The target is a DUF3168 domain-containing protein from Corynebacterium.

Target sequence: MTDQRWGFPAHDDVVMNLLEDTFDTELVWVGSWEPDQDTADEYLATVIVTDNGYNTIDEERWATVEIEVQAEKRADAKRLAAEVATVLNALPGRDVRGVLVDDVVENTGPRMVGDIDHTKRTYGMVYTLAFRKQIVEGD

Starting nanobody, numbered sequentially along the chain: EVQLVESGGGLVQAGGSLRLSCVASGITLSDDILAWYRQPPGNERDWVATIGPFFKDYADSVKGRFTVSRDNAKNTLYLQMNSLEPEDTATYYCWDQDNGIWGQGTLVTVSS

Modelled complex:
Amino acid sequence: MTDQRWGFPAHDDVVMNLLEDTFDTELVWVGSWEPDQDTADEYLATVIVTDNGYNTIDEERWATVEIEVQAEKRADAKRLAAEVATVLNALPGRDVRGVLVDDVVENTGPRMVGDIDHTKRTYGMVYTLAFRKQIVEGD
Amino acid sequence: EVQLVESGGGLVQAGGSLRLSCVASGITLSDDILAWYRQPPGNERDWVATIGPFFKDYADSVKGRFTVSRDNAKNTLYLQMNSLEPEDTATYYCWDQDNGIWGQGTLVTVSS
């Protein structure tokens, strides 16, 4: 945490940090890419947070993430997706490891994603987060 | 009849601790998403903490001082409150998100 800058946070990192700080990471893997099968098998479920771009309007950044929840059992994936949605919808006005999140918009709430050809059940959701410029950690 | 019944409230000095309980009847809490809210005198109901099978989350004002937990064998939700401050004075309610049910509340008063 030695490099700081005035700017906008990396929104996918903010969401991954939030989920790591609130979920049981012995049960749930969180990352920005799909883990290999051996890694995925060590967890009850995986949560994949994908950077889906941003717009900057009037010194505010509106940044979107796509979140996919995967589990072997549909009930687990559905439950975990509801929990992720609950955590994100409670985030407006709160701090994630020193990063203030001004607002959260649920673009698409949890829905089952076509997984007919997969051994895992997948729920997808889309959220947009609003940030002001602030002091943030460098990459 | 489905009910959530809070208990454990009372008068405590600042810096003290209390443990609130919320016992469910007529439903099983199991894997429900459950929460604690509080309503300070003359104010709106504020979110305090939420717990699910995979997560716990807390309002910034209570992080590090309050711990939410559950005991499914006793069908009970708990809130451990440490380092209490006068600003924690409120009626505390439990809420079951899955069933949309509120408890009746238990009063906590923190004196200086």

All structures and effects on binding described here are computed predictions, not measurements.

## Mutant 1: I33->S

With I33->S in CDR1, predicted binding comes out far weaker than for the parent, here the starting nanobody. I33 packs against target E83, whereas the mutant cannot be placed reliably on the target. Serine is probably too small and polar to replace that packing.

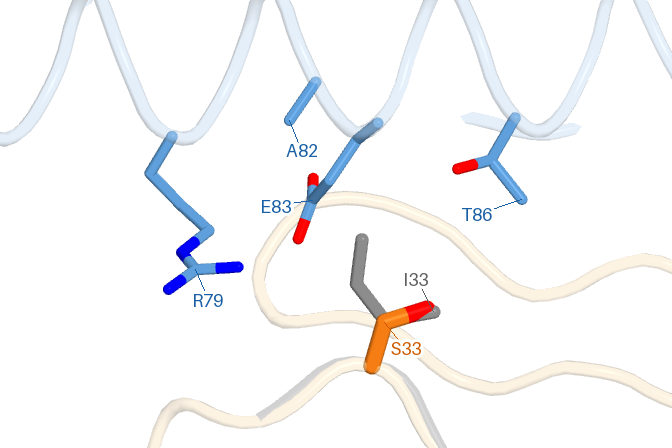
I33->S overlaid on the parent pose near target R79, A82, E83 and T86, with the old side chain gray, the new one orange and target residues blue. In every panel, a dashed line is a polar contact in that particular model; some don't hold up in repeat predictions, and the text doesn't count them.

## Mutant 2: F54->W and D57->R

The predicted effect of F54->W and D57->R, both in CDR2, is strongly detrimental, and no dependable complex emerges. F54 lies against target F23, L27, V28, L44, L80 and E83, a largely hydrophobic patch. D57 touches target T22 and forms a salt bridge with target R94, which arginine would be expected to repel. Either substitution could be responsible.

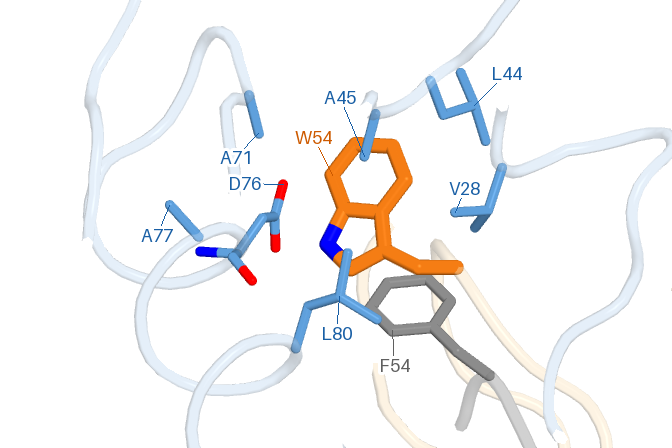
F54->W near target V28, L44, D76 and L80.

## Mutant 3: F54->W

F54->W alone is predicted to impair binding severely, again leaving the pose uncertain. It is therefore sufficient for a loss, and the cost of D57->R remains unknown. The larger indole may crowd the patch and disturb the hydrogen bonds from the backbone of F54 to target D24 and E83.

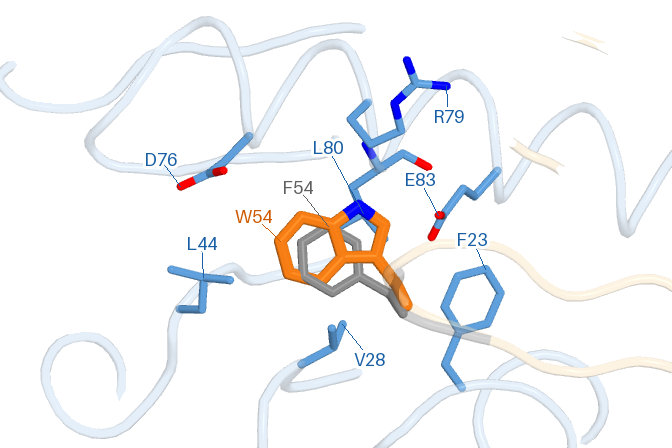
F54->W overlaid on the parent pose near target F23, V28, L44 and L80.

## Mutant 4: Q97->H

The binder bearing Q97->H in CDR3 is expected to engage the target less tightly than the parent does. Q97 hydrogen-bonds to target T86, which histidine only grazes, perhaps because its ring lacks glutamine's reach and flexibility. Binder F54 also trades contact with target L27 for target R79.

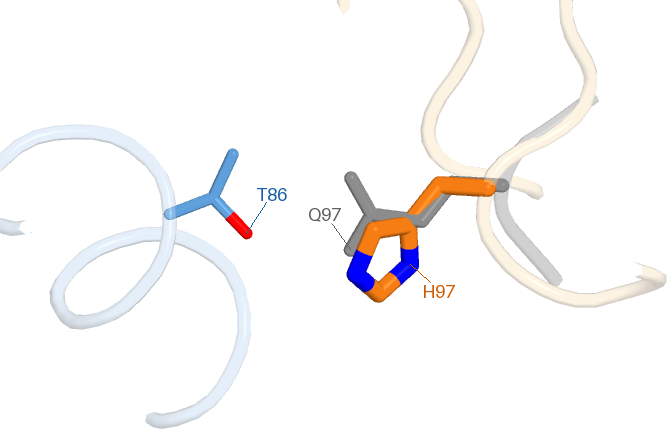
Q97->H beside target T86.

## Mutant 5: I33->F and F54->Y

For I33->F with F54->Y, the prediction is greatly weakened binding, without a well-defined pose. One substitution puts a ring where isoleucine meets target E83, and the other adds a hydroxyl at the hydrophobic patch. This mutant cannot separate their effects.

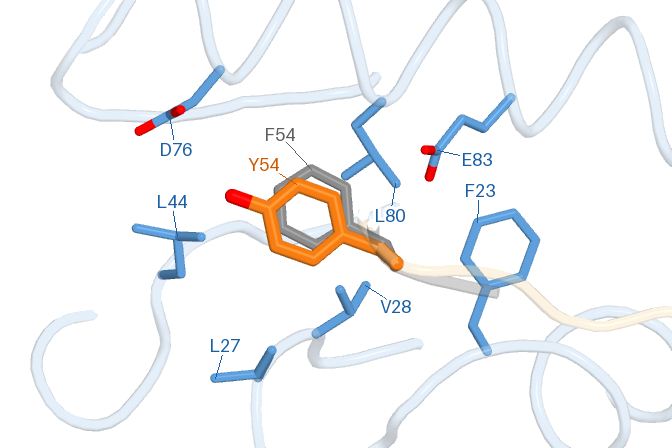
F54->Y overlaid on the parent pose near target F23, L27, L44 and L80.

## Mutant 6: D98->Q

The computed binding outcome for D98->Q in CDR3 is a large loss relative to the parent. D98 forms a salt bridge with target R79, and the mutant has no reliable placement. Glutamine is polar but neutral, which suggests that the negative charge matters.

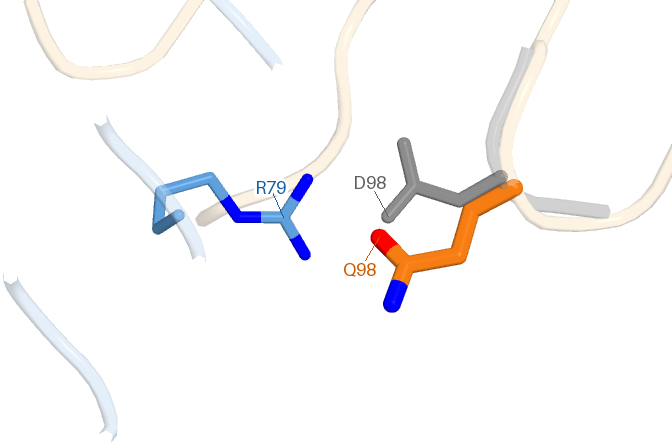
D98->Q overlaid on the parent pose beside target R79.

## Mutant 7: T28->D and F54->Y

With T28->D in CDR1 and F54->Y, predicted binding comes out stronger, and this mutant becomes the parent. Binder position 28 makes no persistent target contact before or after. Y54 keeps the backbone hydrogen bonds and all of phenylalanine's packing except that on target V28. The contacts do not explain the gain, and neither substitution can be credited alone. Tyrosine is evidently tolerated here, making I33->F the likelier problem in mutant 5.

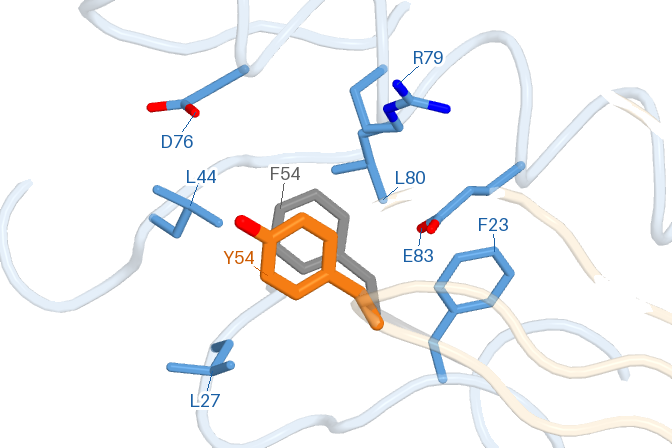
F54->Y among target F23, L27, L44, L80 and E83.

## Mutant 8: G52->N and K56->A

The expected effect of G52->N and K56->A, both in CDR2, is strongly detrimental, with no trustworthy pose. G52 lightly contacts target E83, so a side chain there may lack room. K56 bonds backbone to backbone with target T22, which alanine could in principle also do. This points tentatively to G52->N.

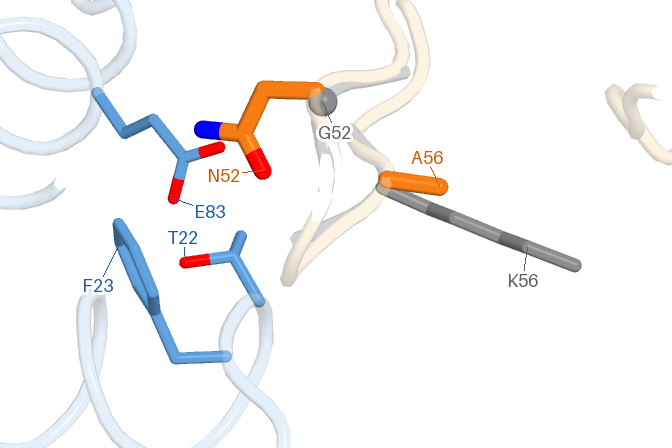
G52->N and K56->A overlaid on the parent pose near target T22, F23 and E83.

## Mutant 9: Y54->D

Y54->D is predicted to impair binding severely, and the complex is no longer well defined. Aspartate removes the ring that lies against target F23, L27, L44 and L80. A short, charged side chain probably suits these greasy residues poorly, especially with the acidic target E83 nearby.

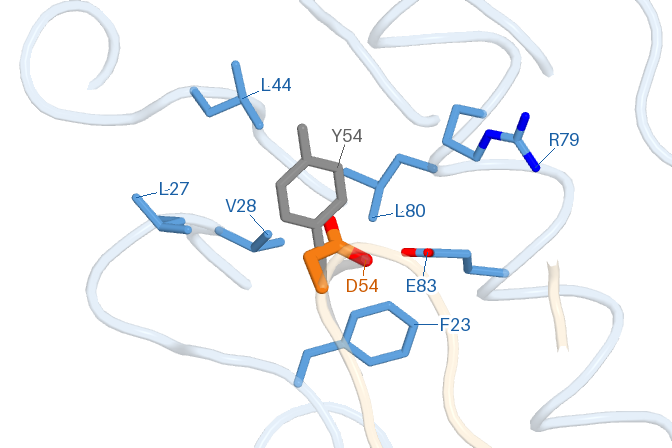
Y54->D overlaid on the parent pose near target F23, L27, L44, L80 and E83.

## Mutant 10: K56->H and Q97->H

The binder bearing K56->H and Q97->H is modelled to engage the target far less tightly than the parent does. H56 retains the backbone bond to target T22, but H97 loses the hydrogen bond to target T86, echoing mutant 4. Binder Y54 gains a hydrogen bond to target D76 and packing on target R79, apparently without compensating. The share due to K56->H is unresolved.

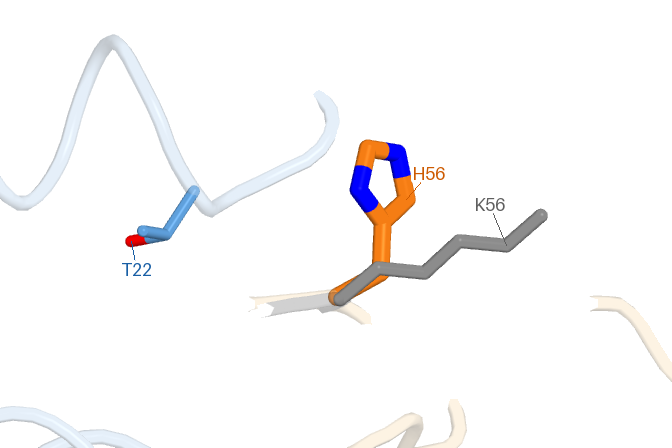
K56->H beside target T22.

## Mutant 11: I33->Y and Y54->V

For I33->Y with Y54->V, the prediction is much weaker binding and an uncertain pose. In this parent, I33 packs against target E83 and T86, where a ring may be too bulky. Valine at 54 is hydrophobic but probably too short to cover the patch that tyrosine spans. Either or both could cause the loss.

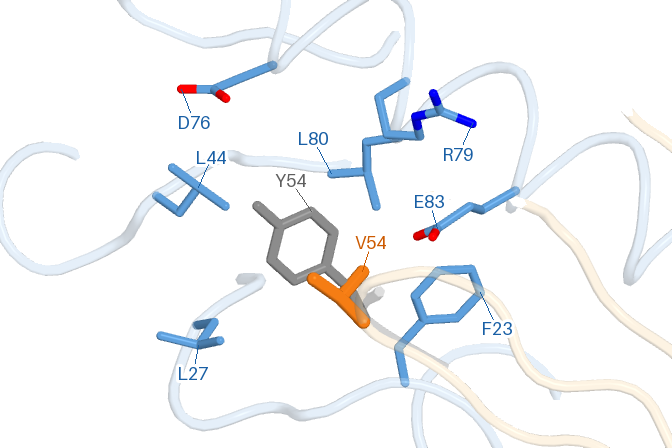
Y54->V overlaid on the parent pose near target F23, L27, L44 and L80.

## Mutant 12: P53->V

The computed binding outcome for P53->V in CDR2 is a gain, and the substitution is carried forward. P53 packs against target R79 and E83. V53 keeps the R79 contact and replaces the E83 packing with a hydrogen bond from its backbone. Valine has the amide hydrogen that proline lacks, a plausible source of the benefit.

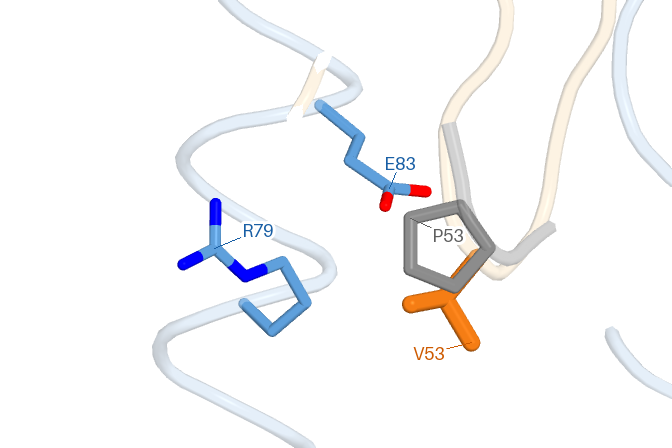
P53->V beside target R79 and E83.

## Mutant 13: G100->D

With G100->D in CDR3, predicted binding comes out about equal to the parent's. Neither residue makes lasting contact with the target, so the added charge appears to have no partner. The parent is retained.

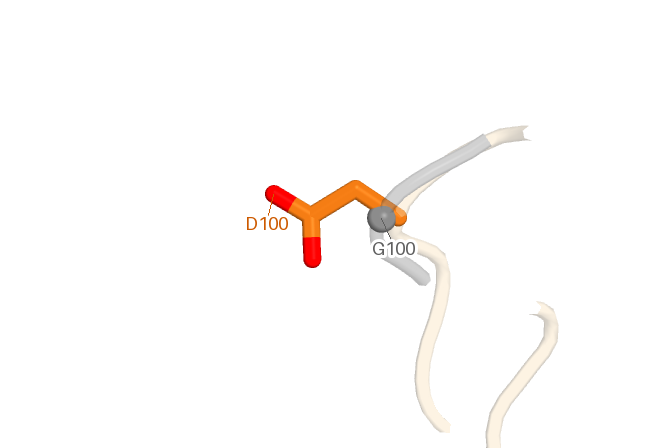
G100->D, with no target residue close enough to be drawn.

## Mutant 14: G52->H and D98->G

The predicted effect of G52->H and D98->G is strongly detrimental, and the binder has no dependable placement. Histidine adds bulk where glycine just brushes target E83, while glycine at 98 removes the charge that pairs with target R79. Both explanations fit earlier losses, but neither is isolated here.

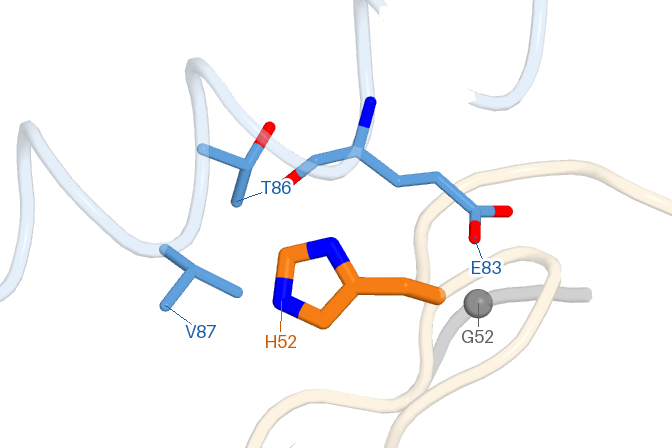
G52->H overlaid on the parent pose near target E83, T86 and V87.

## Mutant 15: F55->Y and D98->R

F55->Y in CDR2, together with D98->R, is expected to impair binding greatly. F55 packs against target F23, E83, T86 and V87, and Y55 exchanges T86 for target T22. R98 loses contact with target R79, consistent with repulsion between arginines. Elsewhere, binder Q97 loses its bond to target T86, binder Y54 stops packing on target E83, and binder D60 approaches the like-charged target D95. The charge reversal is a likely contributor, but F55->Y is not tested alone.

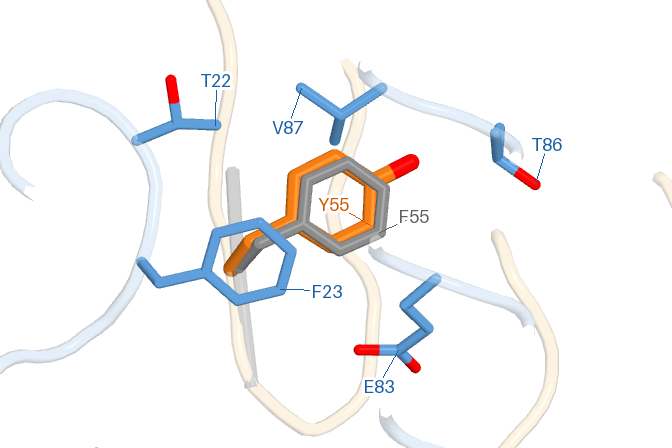
F55->Y among target T22, F23, E83, T86 and V87.

## Mutant 16: F55->M

The binder bearing F55->M is predicted to engage the target more tightly than the parent does, and the substitution is kept. M55 preserves packing on target F23, E83 and V87, gives up target T86, and gains a hydrogen bond from its backbone to E83. A flexible hydrophobic side chain may let the loop settle into a better position than the rigid ring allows.

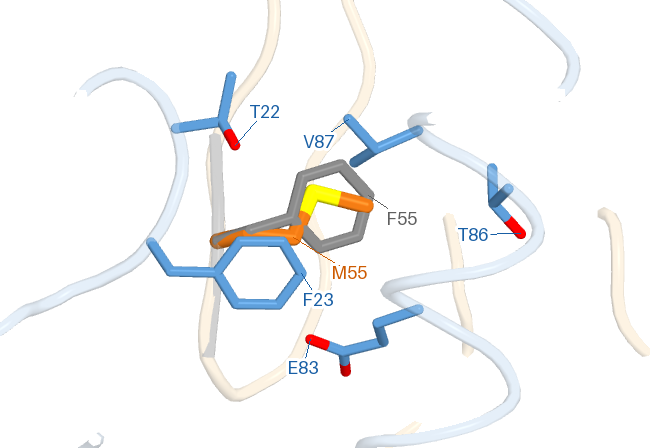
F55->M among target T22, F23, E83, T86 and V87.

## Final design and target preferences

Mutant 16 is the best design overall. It carries T28->D, P53->V, F54->Y and F55->M, and is predicted to bind far better than the starting nanobody, with a confidently modelled interface.

Final sequence: EVQLVESGGGLVQAGGSLRLSCVASGIDLSDDILAWYRQPPGNERDWVATIGVYMKDYADSVKGRFTVSRDNAKNTLYLQMNSLEPEDTATYYCWDQDNGIWGQGTLVTVSS

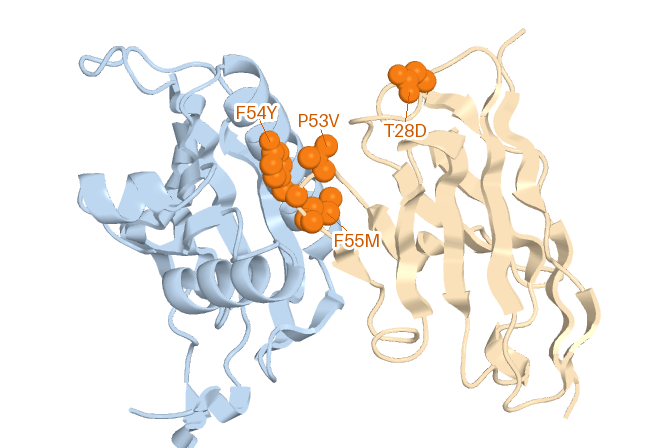
The final complex, with the target pale blue, the binder pale orange and side chains that differ from the start as orange spheres.

The predictions favor an interface centered on binder positions 53 to 55, whose backbones all hydrogen-bond to target E83 in the final design. Valine is preferred to proline at 53, and methionine to phenylalanine at 55, against target F23 and V87. Position 54 calls for a single aromatic ring against target F23, V28, L44 and L80. The final Y54 also hydrogen-bonds to target D76.

Around this core, the predictions favor I33 against target A82, E83 and T86, Q97 bonded to target T86, and a negative charge at 98 facing target R79. The framework and CDR2 also hold target R94, through packing by W47, salt bridges from D57 and D60, and the backbone of Y58, although none of these is tested alone.

The substitutions to avoid on these predictions are tryptophan or aspartate at 54, serine at 33, histidine at 97 and removal of the acid at 98. Rings at 33, valine at 54 and side chains at G52 are also suspect, but appear only alongside other substitutions.